User: The target is a cupin type-1 domain-containing protein from Chaetothyriales.

Target sequence: MSHLNRPADPFDAKAMLNLGPCSLLPPHIHPRATNYVVAISGTTMTYTIAENGTRTVSETLRSGQMTIFPHPSVHAMMNIGCANAQLISALKSDDTGTTDLANAFFGLPQNISGTVIGGGLSVAGIDGRVAPVRTASTWGPEECISACVKKGKMIKRDF

Starting binder: MSELSKELLEKMQKVADDYKAGKITRDELDDKWFDIMISTFKKYGLKPKIIHFTKQQPIVDFGNEESARKAIEVLLEVFKEI

Predicted structure:
Amino acid sequence: MSHLNRPADPFDAKAMLNLGPCSLLPPHIHPRATNYVVAISGTTMTYTIAENGTRTVSETLRSGQMTIFPHPSVHAMMNIGCANAQLISALKSDDTGTTDLANAFFGLPQNISGTVIGGGLSVAGIDGRVAPVRTASTWGPEECISACVKKGKMIKRDF
Amino acid sequence: MSELSKELLEKMQKVADDYKAGKITRDELDDKWFDIMISTFKKYGLKPKIIHFTKQQPIVDFGNEESARKAIEVLLEVFKEI
């Protein structure tokens, strides 16, 4: 048996991502891997921020299209349609990692995160309203949901 | 497997080695890998169309979902060999 190890690569695999109507995959980073994503079905809005001083790049990803989120870019995705969207990602790294930005920031002590976002805005209870890090997606903006309800594609839920 | 796969692996490995040795920048690495990736897709019979190219988020259109699925499988095969 060989004693030489290849560089460790825990994510030589595709990951299936299914986004319900108006579902949002919150802003996150893969610290050690570039994320190659194809859209199989649906229409997904994407957002990418590379570093301080860069603008947010937004692009719509439609069926049959691939995009690339270079590491360590911040990226988020939202199904802007009223039907399920399927995407597939491929990641190349010895350990990709994932940092969910909202969970990281609002996981700080409230006096710290409150100071950062400015006086006059309460952060009390916000950490309890951010989805746990193991949740893949969350509901997107009310504008998307309302549009899909109007089209008869969704039923507005009691929240 | 094929000589195509061996040739692509050699190109990818050389670019990675040049980056690790400090011979090329990260931007040069990304550009070279993108070009090799596009060429690889074509050699596997796909028809990638670059709709939008920026270093932050390129968009490549394969025309349909079947081709997009194949593109991911091509990437996974390449990743296994690196």

Reply: Every structure and binding effect here is a computed prediction, not a measurement.

User: The first trial puts isoleucine in place of Leu76, which lies in the binder's third helix against target Ala13 and Lys14. What happens?

Reply: Predicted binding is essentially unchanged, so the starting design remains the template. Ile76 keeps the Lys14 contact but loses Ala13, suggesting that either hydrophobic shape serves.

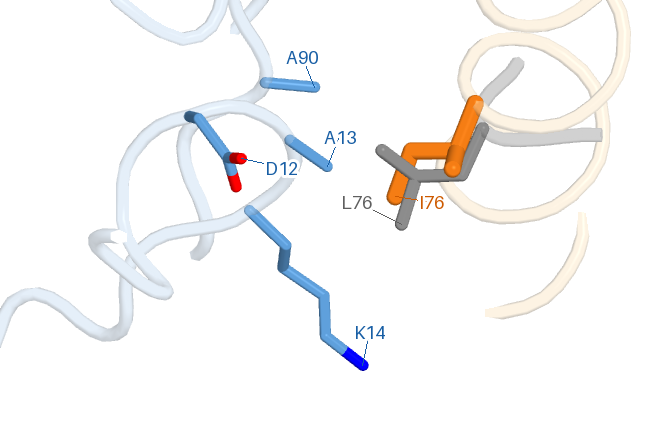
Isoleucine (orange) in place of Leu76 (gray), with target Ala13 and Lys14 in blue. Only one of the repeated predictions is pictured each time, with dashes for its possible hydrogen bonds; the text counts only contacts that most of the models share.

User: What about asparagine in place of neighboring Leu75, which packs against target Tyr36 and Met66?

Reply: It underperforms badly in silico. Asn75 reaches only Tyr36, and binder Phe79 loses target Tyr36 and Ala90. A polar amide probably suits this hydrophobic patch poorly.

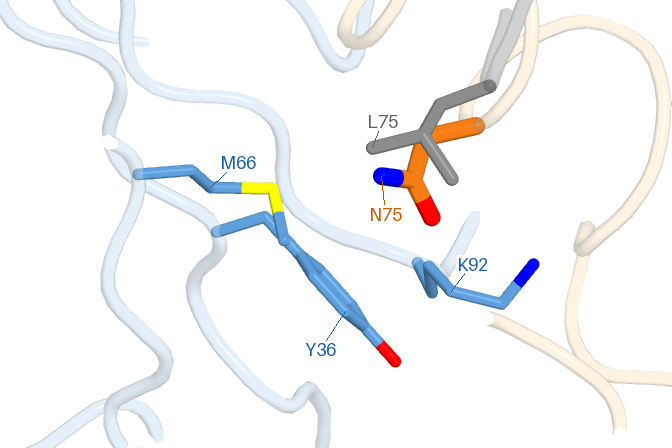
Asparagine in place of Leu75, with target Tyr36 and Met66.

User: And proline in place of Ala68, where the same helix meets target Val38 and Gly64?

Reply: The modelled interaction gets weaker. Pro68 trades Val38 for Ile40, and binder Glu73 loses its salt bridge to target Lys14. Lacking an amide hydrogen, proline may distort the helix.

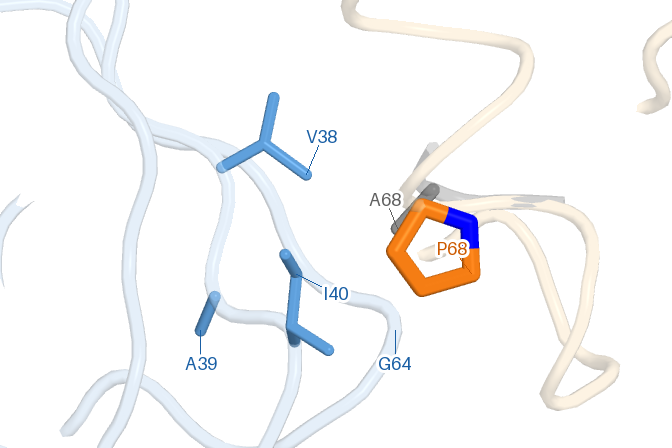
Proline in place of Ala68, with target Val38, Ile40 and Gly64.

User: Suppose histidine goes in place of Leu75 and lysine in place of Leu76, changing the contacts with target Tyr36, Met66, Ala13 and Lys14?

Reply: Predicted binding is sharply reduced, and no reliable binding arrangement emerges. Losing both hydrophobic side chains is a plausible cause, though their effects cannot be separated.

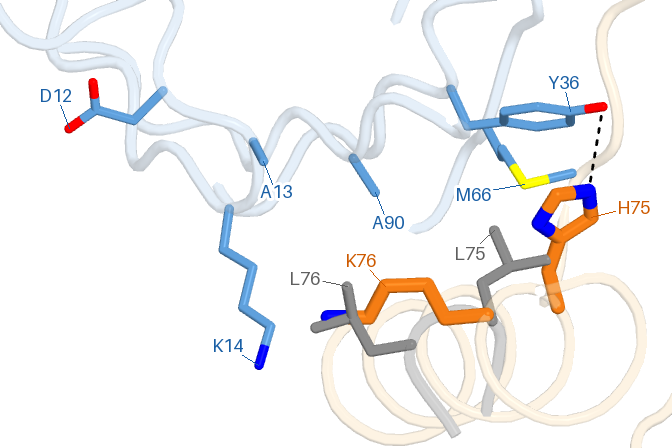
Histidine and lysine in place of Leu75 and Leu76, with target Lys14, Tyr36 and Met66.

User: Now isoleucine in place of Leu76 again, plus tyrosine in place of Val60, whose backbone in the binder's second strand hydrogen-bonds to target Met66?

Reply: The pair is predicted to destabilize the complex. Tyr60 keeps the backbone bond and adds packing on target Met66 and Ile68, while Ile76 touches Lys14 and Ala90. However, binder Met37 and Gln56 lose contacts. Since Ile76 alone is neutral, the tyrosine's bulk is the likelier problem.

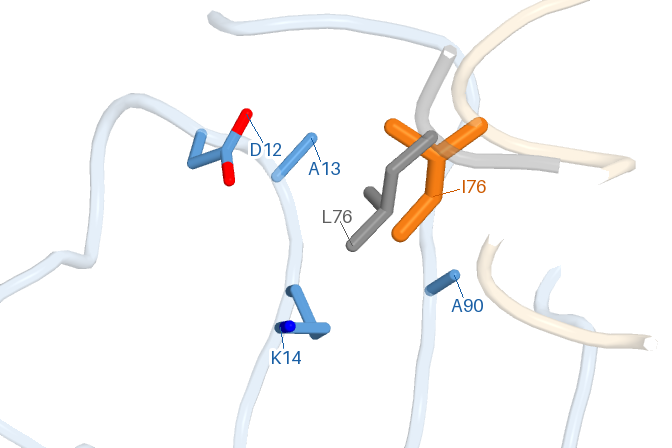
Isoleucine in place of Leu76, with target Lys14 and Ala90.

User: In that strand, Pro58 hydrogen-bonds through its backbone to target Thr67 and rests on Ile68. How does arginine in place of Pro58 fare?

Reply: It outperforms in silico and becomes the template. Arg58 forms a backbone-to-backbone hydrogen bond with target Ile68 and packs against Pro70. It supplies the amide hydrogen that proline lacks, so better strand pairing may matter more than the charge.

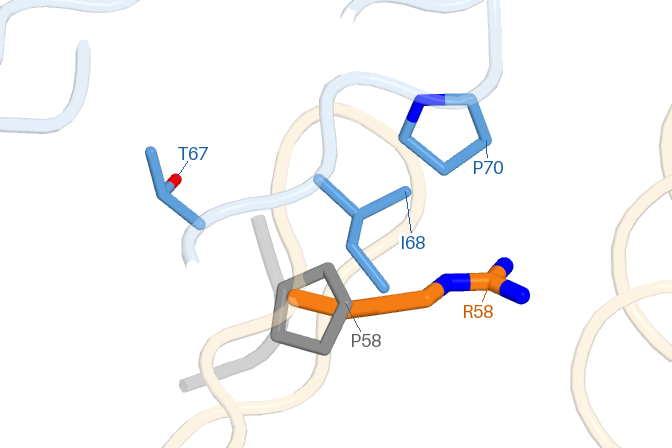
Arginine in place of Pro58, with target Thr67, Ile68 and Pro70.

User: What of aspartate in place of Lys55, a binder loop residue that only brushes target Glu51, Pro70 and His71?

Reply: Predicted binding is reduced. Asp55 makes no lasting contact, and binder Gln57 and Ile59 lose target Phe69 and Thr67, respectively. A negative charge near Glu51 may be unfavorable.

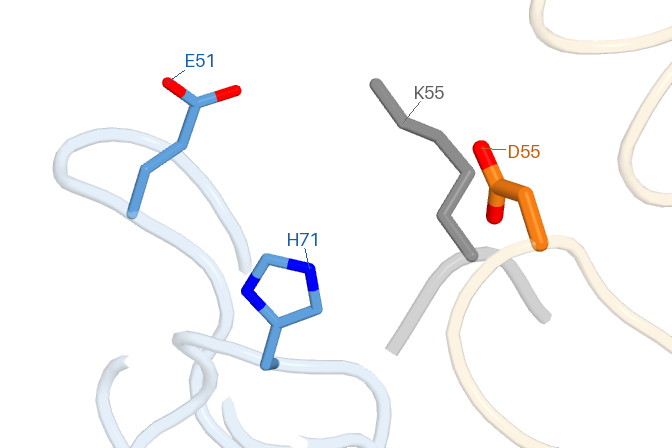
Aspartate in place of Lys55, with target Glu51 and His71.

User: Trp33, in the binder's second helix, has no steady contact with the target. Does valine in place of Trp33 matter?

Reply: Yes, it is predicted to stabilize the complex and joins the template. Val33 merely grazes target Tyr36, so new contacts hardly explain the gain. Removing a bulky ring may let the helices settle better.

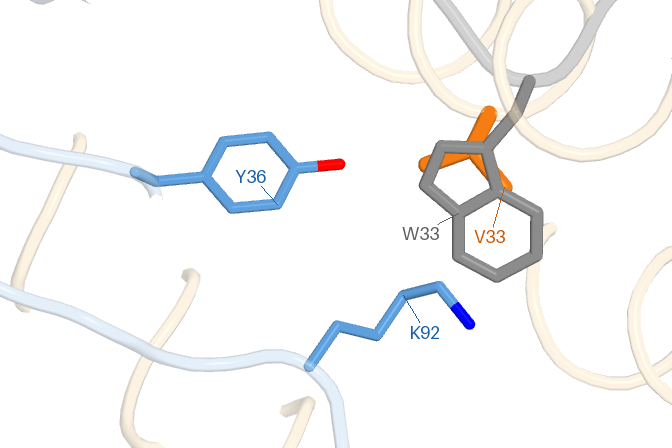
Valine in place of Trp33, with target Tyr36 and Lys92.

User: Then aspartate in place of Val33, with its faint touch on target Tyr36?

Reply: The modelled interaction stays about level, and the template keeps valine. Asp33 forms a salt bridge with target Lys92, but the cost of shedding water from the charges may offset it.

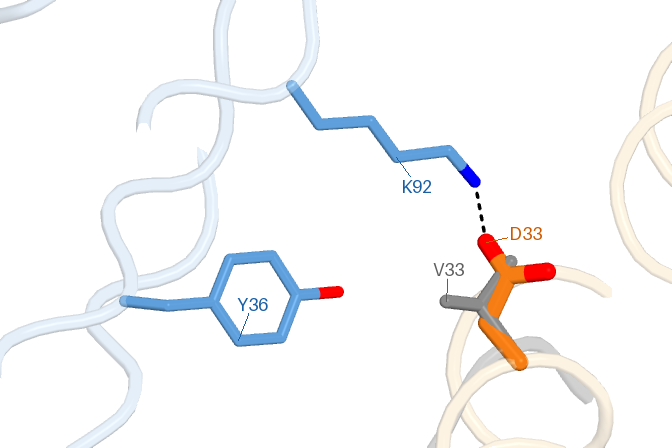
Aspartate in place of Val33, with target Tyr36 and Lys92.

User: Binder Phe34 packs on target Ile68, and Phe79 on Tyr36, Ala90, Leu91 and Lys92. What about histidine in place of Phe34 with leucine in place of Phe79?

Reply: Predicted binding is about the same, so neither is adopted. His34 scarcely reaches Ile68, while Leu79 keeps all but Leu91. Apparently neither phenylalanine is essential.

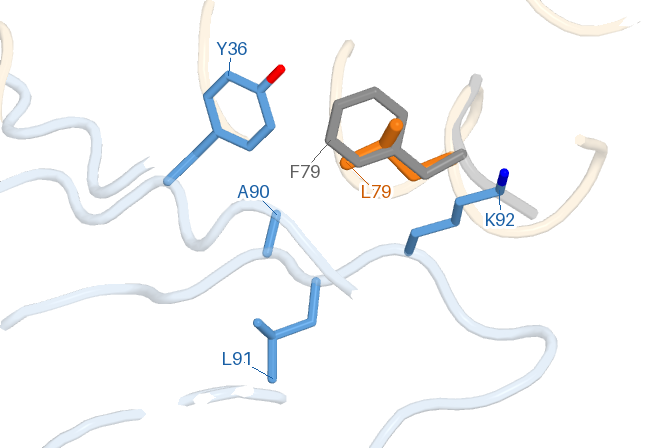
Leucine in place of Phe79, with target Tyr36, Ala90, Leu91 and Lys92.

User: Binder loop residue Phe62 pairs its backbone with target Gly64 and packs on Met66, while helical Arg69 lies against target Ile40. What follows from histidine in place of Phe62 and glutamate in place of Arg69?

Reply: This variant underperforms severely in silico, with no dependable placement on the target. Poorer packing on Met66, the charge reversal beside Ile40, or both could be responsible.

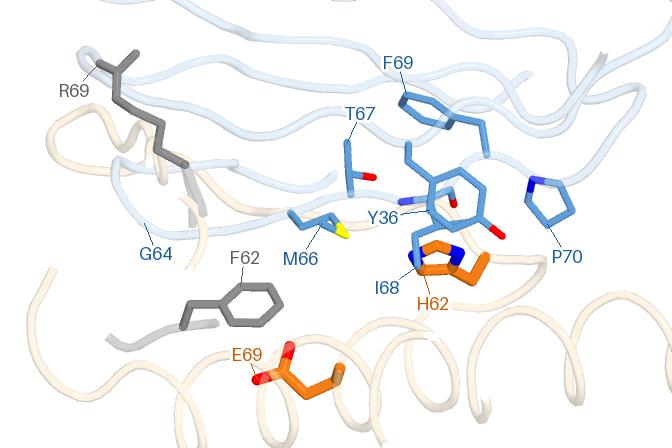
Histidine and glutamate in place of Phe62 and Arg69, overlaid on the template's pose, with target Gly64 and Met66.

User: How about tyrosine in place of Val33, at the fringe of target Tyr36?

Reply: The modelled interaction weakens. Tyr33 finds no stable target contact. As with tryptophan, a large ring seems to fit worse here than the smaller valine or aspartate.

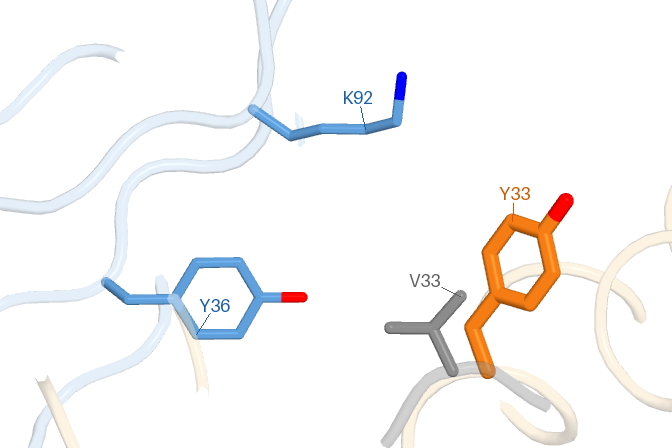
Tyrosine in place of Val33, with target Tyr36 and Lys92.

User: And aspartate in place of Val33, near target Tyr36, together with lysine in place of Glu65, which lies on target Ile40 from the third helix?

Reply: Predicted binding is improved, and both mutations enter the template. Asp33 again pairs with target Lys92, and Lys65 still packs on Ile40. Aspartate alone is neutral, which points to the lysine or the combination, although Lys65's contacts do not show why.

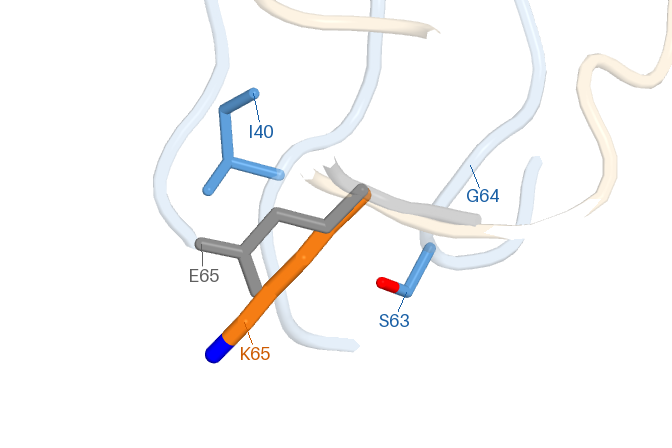
Lysine in place of Glu65, with target Ile40, Ser63 and Gly64.

User: Ile72, in the third helix, sits among target Tyr36, Val38, Ile88 and Ala90. What does tyrosine in place of Ile72 do?

Reply: It is predicted to destabilize the complex. Tyr72 gains a hydrogen bond to the backbone of target Ser89 but loses Tyr36, and binder Met37 and Ala68 also lose packing. The ring probably crowds this site.

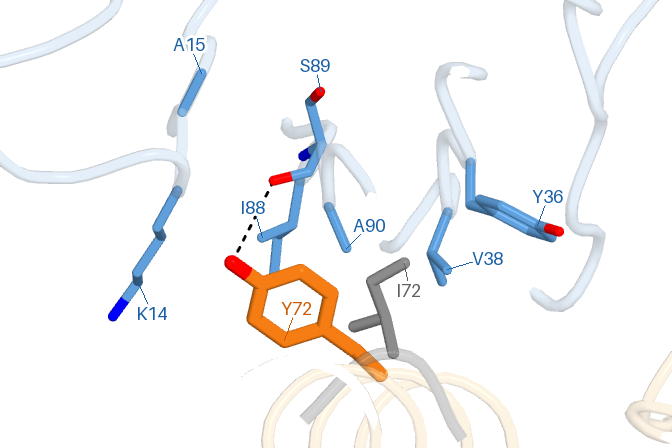
Tyrosine in place of Ile72, with target Tyr36, Val38, Ile88, Ser89 and Ala90.

User: Arg26, in the second helix, hydrogen-bonds to and packs on target His71, while Lys65 touches target Ile40. What about phenylalanine in place of Arg26 and threonine in place of Lys65?

Reply: Predicted binding drops steeply. Phe26 has no persistent target contact, whereas Thr65 keeps Ile40 and adds Ser63. Losing the His71 bonds is a likely factor, but neither mutation is tested alone.

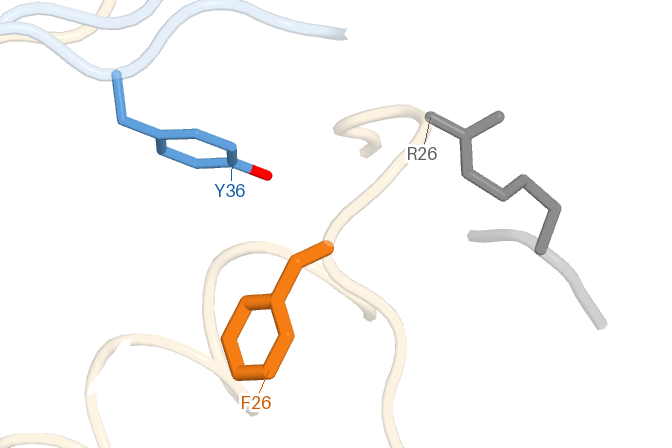
Phenylalanine in place of Arg26, with the template overlaid on the new pose and target Tyr36 drawn.

User: Which design is best overall?

Reply: The template with aspartate in place of Trp33, arginine in place of Pro58 and lysine in place of Glu65. It far outperforms the start in silico, with a confidently predicted interface.

Final binder: MSELSKELLEKMQKVADDYKAGKITRDELDDKDFDIMISTFKKYGLKPKIIHFTKQQRIVDFGNKESARKAIEVLLEVFKEI

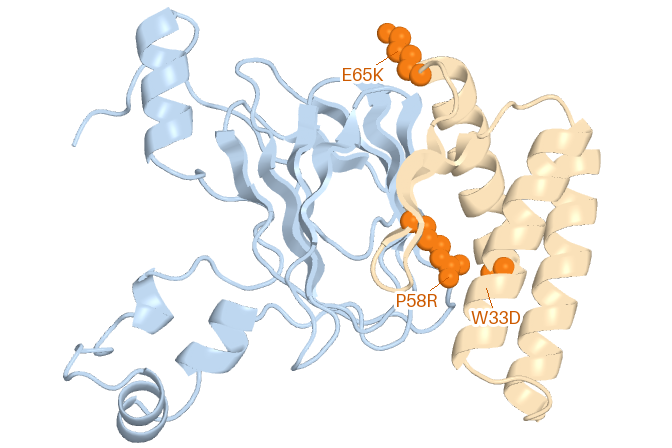
The final complex, with the target pale blue, the binder pale orange and the mutated side chains as orange spheres.

User: So what does this target want from a binder?

Reply: The predictions favor backbone pairing of binder residues 58, 60 and 62 with target Ile68, Met66 and Gly64, helped by arginine rather than proline at 58. Beside this, they favor a hydrophobic helix face over target Tyr36, Val38, Met66, Ile88 and Ala90, with binder Ala68, Ile72 and Leu75, and some latitude at 76 and 79.

Around the edges, they favor a small residue at binder position 33 and lysine at 65. Arg26, bonded to target His71, is worth keeping, as are Phe62 and Arg69, though that evidence comes only from paired mutations. They disfavor large rings at 33, 72 and probably 60, proline at 68, polar residues at 75 and aspartate at 55.